Nanobody design against antibiotic biosynthesis monooxygenase

Target sequence: MTTPLTLIATLVAKAGFEVELEQTLQGLQGPSRSEADCIQYDFHRDAEQARTFHMIEQWRDEAALTAHEATPHFQTALPFIERAAEKLTITKMYRIS

Starting nanobody (VHH) sequence: QVQLVESGGGLVQAGGSLRLSCTASGRTDSLSPFAWFRQAPGKEREFLATVLTSKDAAYYMDSVKGRFTISRDKGKNTVYLQMDSLKPEDTAVYYCTAVSTDYELKFYWGQGTQVTVSS

The two are predicted to dock like this:
């Protein structure tokens, strides 16, 4: 029995690239949710920091996350994310209860 | 610190073949997936193909499916792109990429290798 992997990706847009980053990340939501092993993929704007966005994700396991990173929709987004984001951090976690 | 180095580019006539190589060095044990992109003059970088390092699963964009084959040599940290039936439209700088998901999501790019397909 494996507990799903929870992941929060936090991205900070470069000044002037907020719309480009938002649109790129928004475009990932539909295709990512369609992956068989995707449990959750929800796009958020940070409640206080104007240029900060969060993707809250759940994957069946780490292999599912790695497969997500290999998808055409993820790969196609990479050059745009790299151009538009000044910082990207990932926190991986497993739910205890 | 990861470095990716592409090789195998060059000039080839339409209908010909080339095999590109990408060798990873440095802290490579957490890298997956590997991918190939290309950038033609005046265009955005275009994703072509990807391969998972833990499985032999590969994905291809429609524009190259059936003509290009991505593969890897597990023992050499090397990823290949076999390009067959080349067209002048395939002329571009070809880039190898890799993803690391340690504490940050990091994307690594090679320096690129030029492929020129003459008509």
């Amino acid at each position: 029995m494996t507990t799903p992997l929870t992941l929060i990706a936090t991205l900070v847009a470069k000044a002037g690239f907020e719309v480009e980053l938002e649109q790129t990340l928004q475009g990932l939501q539909g295709p990512s949710r369609s992956e068989a092993d995707c449990i959750q993929y929800d796009f958020h704007r940070d409640a206080e920091q104007a240029r900060t966005f969060h993707m809250i994700e759940q994957w069946r396991d780490e292999a599912a996350l790695t497969a997500h990173e290999a998808t055409p929709h993820f790969q196609t987004a990479l050059p745009f994310i790299e151009r538009a984001a000044e910082k990207l951090t990932i926190t991986k976690m497993y739910r205890i209860s | 610190q990861v470095q990716l180095v592409e090789s195998g580019g060059g000039l080839v006539q339409a209908g010909g073949s080339l095999r590109l190589s990408c060798t990873a060095s440095g802290r490579t044990d957490s890298l997956s997936p590997f991918a190939w992109f290309r950038q033609a003059p005046g265009k955005e970088r275009e994703f072509l193909a990807t391969v998972l390092t833990s499985k032999d699963a590969a994905y291809y964009m429609d524009s190259v499916k059936g003509r290009f084959t991505i593969s890897r040599d597990k023992g050499k940290n090397t990823v290949y792109l076999q390009m067959d039936s080349l067209k002048p439209e395939d002329t571009a700088v070809y880039y190898c990429t890799a993803v690391s998901t340690d504490y940050e999501l990091k994307f690594y790019w090679g320096q690129g290798t030029q492929v020129t397909v003459s008509s």

The site was a mostly helical stretch of the monooxygenase, from T66 to R83, together with neighboring strand residues such as L88 and K92. The starting nanobody met it with all three CDRs and with framework residues, including F37, E44, F47 and W109. Numbering is sequential along each chain and follows no antibody scheme.

All structures and binding changes here came from a computational model of the interface, and none was measured. Each design was compared with the reference, the best design up to that point. All substitutions were in the nanobody.

Design 1. V99→L was computed to be favorable. In CDR3, V99 had only grazed target E69, Q75 and L78, whereas the longer leucine lay against E69 and F74, probably filling the space better. Nanobody T50 gained a hydrogen bond to the target's A70 backbone and a contact with Q75, and nanobody Y103 formed a backbone hydrogen bond with target I90. This design became the reference.

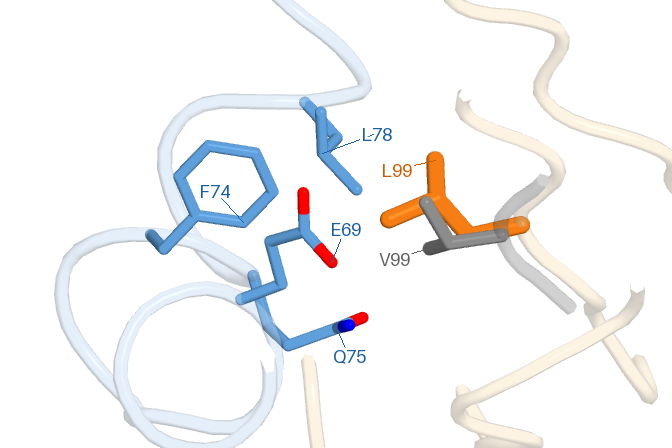
V99→L near target E69, F74, Q75 and L78, with the old side chain gray, the new one orange and target residues blue. The close-ups each come from a single predicted structure, whose polar contacts are dashed; the text goes by what most predictions agree on, which may be fewer bonds.

Design 2. T101→N left predicted affinity essentially unchanged. The CDR3 threonine had been at the fringe of target E69, I90 and K92, and asparagine hydrogen-bonded to both E69 and K92. Exposed polar groups give up bonds to water when they pair, which may explain the lack of gain. The substitution was not kept.

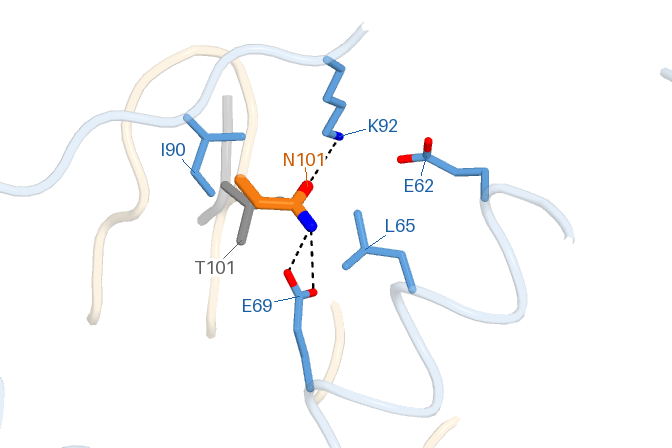
T101→N with target E62, L65, E69, I90 and K92.

Design 3. Y59→F + Y103→E ranked worse and was dropped. In CDR2, phenylalanine preserved the tyrosine's contacts with target A70 and P72. In CDR3, E103 lost the backbone hydrogen bond to target I90. That loss was a plausible cause, although the missing hydroxyl at 59 could also have mattered.

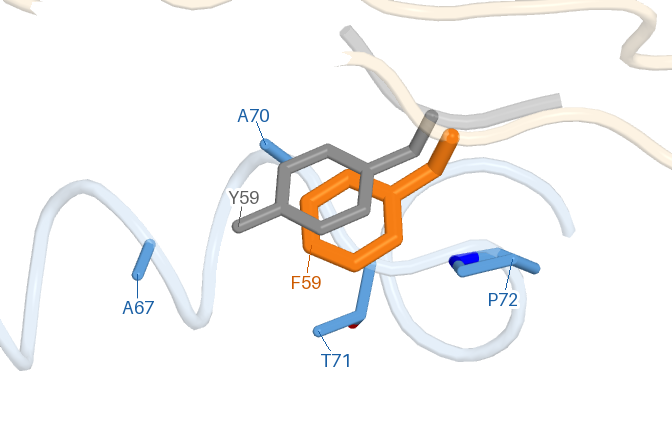
Y59→F with target A67, A70, T71 and P72.

Design 4. P33→I + L52→I raised predicted affinity. Isoleucine at 33, in CDR1, kept the proline's contacts with target E69 and A70 and added T66. At 52, in CDR2, it stayed on target T66 and A70 but left A67. The two branched side chains may have fitted this small-residue helix face better, though neither was tested alone. Nanobody L99 lost its contact with target F74, and Y103 its backbone bond to target I90, so that bond was evidently dispensable. Both substitutions entered the reference.

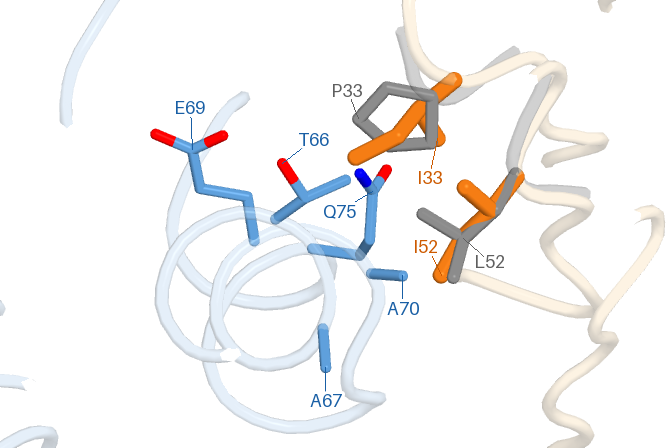
P33→I + L52→I with target T66, A67, E69, A70 and Q75.

Design 5. D29→S + I33→V ranked about level with the reference and was not adopted. CDR1 position 29 had no steady contact in either form. Valine gave up target T66 but held E69 and A70, suggesting that the reach to T66 was not essential.

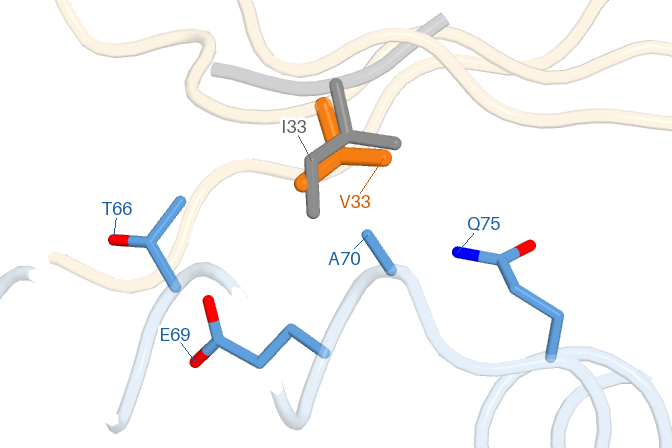
I33→V with target T66, E69, A70 and Q75.

Design 6. A58→T was computed to be neutral. Neither side chain at this CDR2 position engaged the target steadily. Nanobody L105 and F107 picked up target F74 and E82, respectively, without apparent benefit, and the reference stayed as it was.

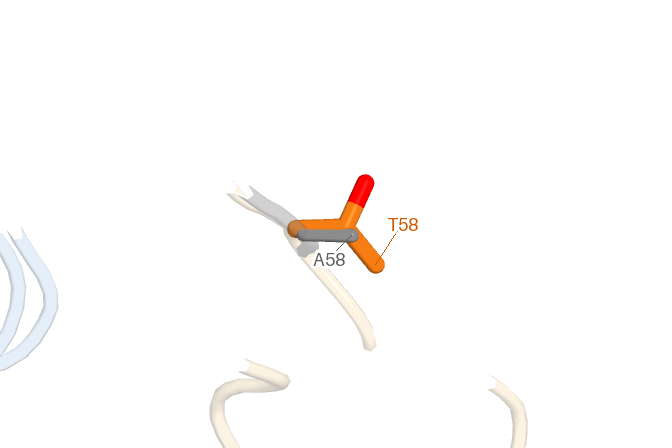
A58→T, with no target residue close enough to be drawn.

Design 7. Y59→L + L105→N gave much lower predicted affinity and was discarded. Y59 had covered target A70 and P72, and L105 in CDR3 had rested on target L88. The model could not place the variant reliably, so its contacts were unknown. Losing the aromatic ring or putting a polar amide at a hydrophobic contact could each have been responsible.

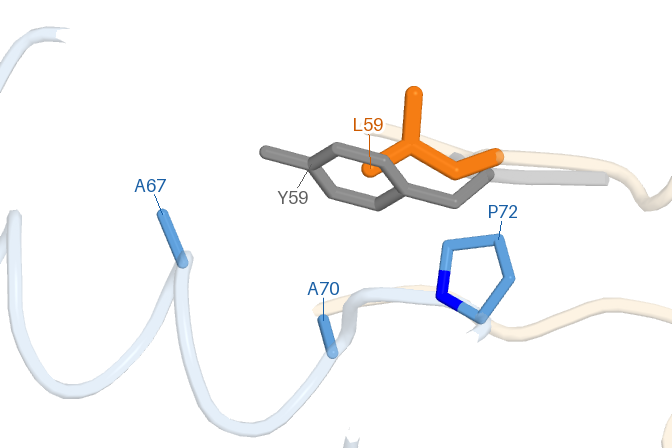
Y59→L laid onto the earlier design's pose, with target A67, A70 and P72.

Design 8. I33→R was computed to be strongly unfavorable and was not kept. Isoleucine had sat against target T66, E69 and A70, while the arginine variant had no dependable binding pose. Although E69 offered an opposite charge, the long side chain probably could not be accommodated so close to the helix.

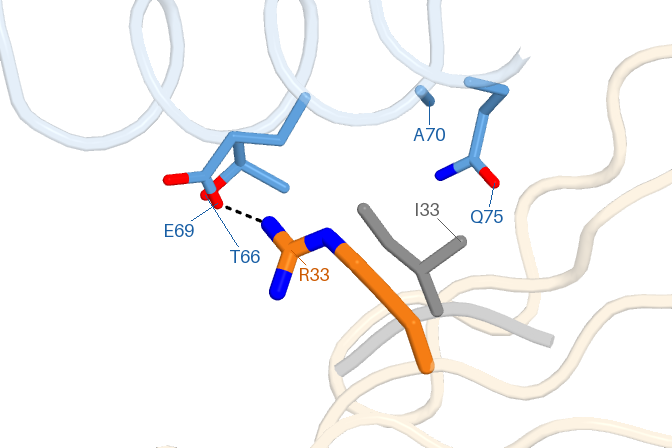
I33→R with target T66, E69, A70 and Q75.

Design 9. Y59→R + L99→A ranked far worse, again without a trustworthy pose, and was dropped. It replaced the ring over target A70 and P72 with a flexible, charged chain and cut back the leucine that had touched target E69. Either change might have undermined the fit.

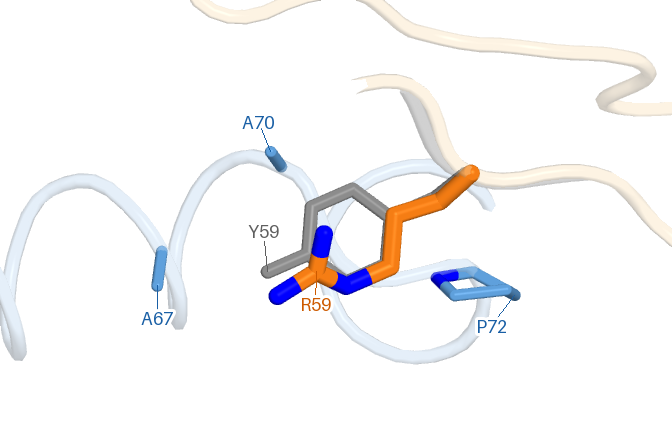
Y59→R laid onto the earlier design's pose, with target A67, A70 and P72.

Design 10. With I33→L + Y103→L, predicted affinity was much lower. L33 kept target E69 and A70 but lost T66, and position 103 lost its faint contact with target I90. Nanobody T50 no longer bonded to the target's A70 backbone or touched Q75, and Y59 came off target P72. Since valine had lost T66 harmlessly, the loosening of CDR2 seemed the likelier explanation, whichever substitution caused it. Neither was kept.

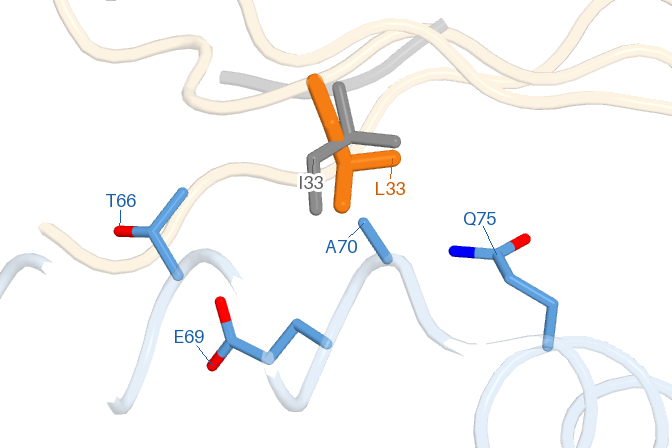
I33→L with target T66, E69, A70 and Q75.

Design 11. L99→I + D102→S made no appreciable difference to predicted affinity and was not carried forward. I99 only brushed target E69, F74, Q75 and L78, where leucine had been firmly against E69. CDR3 position 102 stayed out of steady contact. New contacts from nanobody I52 to target A67, and from F107 to target L88, may have compensated.

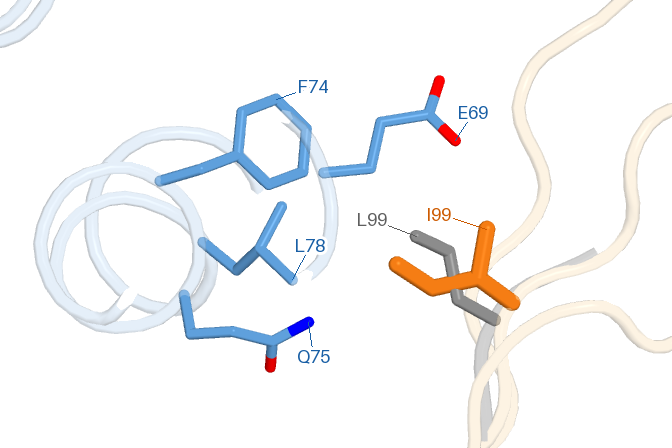
L99→I with target E69, F74, Q75 and L78.

Design 12. E104→T ranked about the same, leaving the reference in place. The CDR3 glutamate had just reached target L88 and threonine made no lasting contact, so the charge here appeared to contribute little.

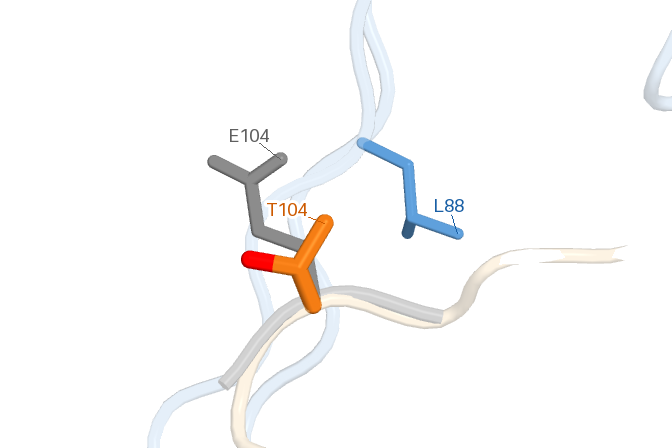
E104→T with target L88.

Design 13. A35→L + Y103→L was computed to be highly unfavorable and was discarded. A35 in CDR1 had lightly touched target Q75. Leucine instead met L78, and the pose shifted, moving nanobody I33 from target T66, E69 and A70 to L78. L103 made a backbone hydrogen bond with target I90, but this did not rescue the design. Extra bulk at 35 may have displaced the nanobody, although Y103→L, shared with design 10, was also a suspect.

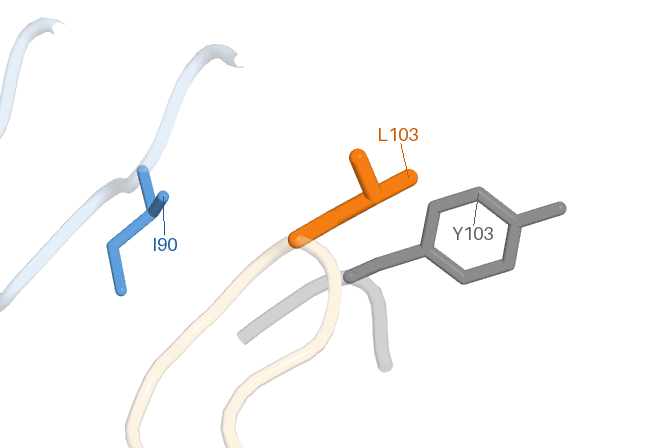
Y103→L with target I90.

Design 14. Y59→W + L99→K was neutral in the computed ranking and was not adopted. Tryptophan covered target A70 and P72, as tyrosine had, and extended to A67. Lysine kept the leucine's contact with target E69 and added a salt bridge to it. Both changes were chemically compatible with their surroundings, but the added contacts brought no net gain.

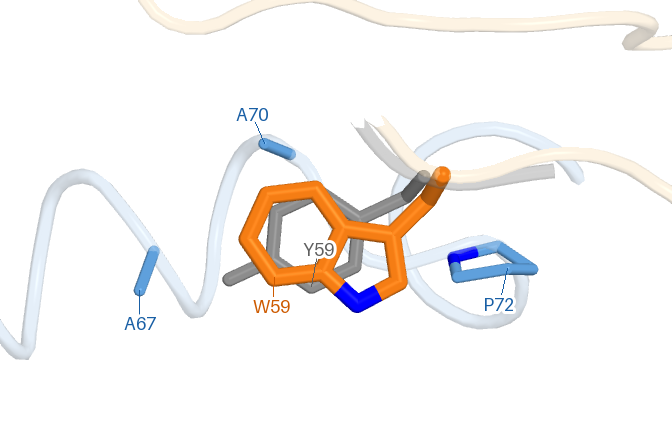
Y59→W with target A67, A70 and P72.

Design 15. S32→K + F107→L ranked better and became the reference. In CDR1, S32 had made no steady contact, and lysine put a positive charge near target K92, which would ordinarily be repulsive. In CDR3, leucine kept the phenylalanine's contact with target L78. Nanobody L105 gained target F74, while L99 lost target E69. A smaller residue at 107 may have let CDR3 settle on the hydrophobic patch, but the contacts did not clearly explain the gain or assign it to one substitution.

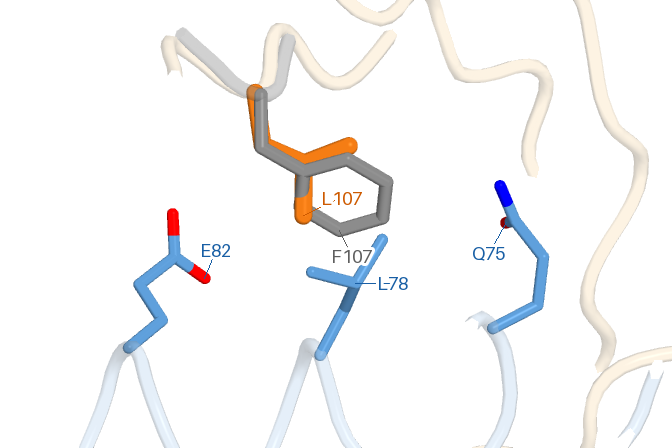
F107→L with target Q75, L78 and E82.

Design 16. I33→V + I52→G lowered predicted affinity and was not kept. V33 again lost target T66, and glycine removed the contacts that I52 had made with T66 and A70. Nanobody E44 also left target F80, while L99 and L105 gained target E69 and L78, respectively. Valine had been tolerated in design 5, so the missing side chain at 52 was the more probable cause.

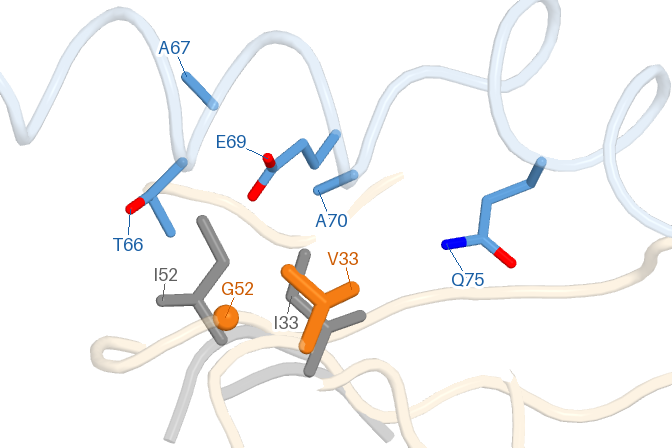
I33→V + I52→G with target T66, A67, E69, A70 and Q75.

The best overall was design 15, carrying S32→K + P33→I + L52→I + V99→L + F107→L. It ranked far better than the starting nanobody, and its interface was predicted with confidence.

Final sequence: QVQLVESGGGLVQAGGSLRLSCTASGRTDSLKIFAWFRQAPGKEREFLATVITSKDAAYYMDSVKGRFTISRDKGKNTVYLQMDSLKPEDTAVYYCTALSTDYELKLYWGQGTQVTVSS

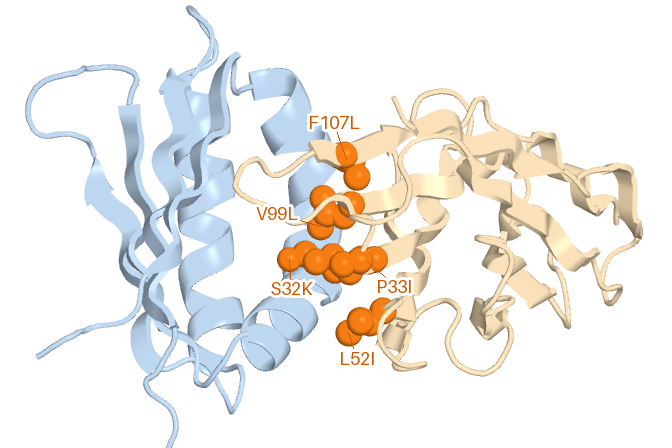
The whole final complex, with the target pale blue, the nanobody pale orange and side chains that differ from the start as orange spheres.

For this target, the predictions favored close, largely hydrophobic coverage of the helical face. Around target T66, E69 and A70, that meant isoleucine or valine at nanobody 33, isoleucine at 52, and T50 hydrogen-bonded to the A70 backbone. An aromatic ring at 59, tyrosine or tryptophan, suited target A70 and P72. Leucine beat valine at 99, where isoleucine and lysine also appeared tolerable, and leucines at 105 and 107 covered target F74, L88 and L78. The framework supplied the rest, although it was never varied: F37, F47 and W109 lay along target P72, Q75 and P79, W109 hydrogen-bonded to target E82, and E44 formed a salt bridge with target R83.

The clearest thing to avoid in the predictions was arginine at 33. Designs with leucine at 33 or 35, glycine at 52, a nonaromatic residue at 59, alanine at 99, asparagine at 105 or a replacement for Y103 also fared worse, though each of these was tested only in combination. Added polar bonds to target E69 and K92, and changes at the peripheral nanobody positions 29, 58, 102 and 104, brought no predicted gain.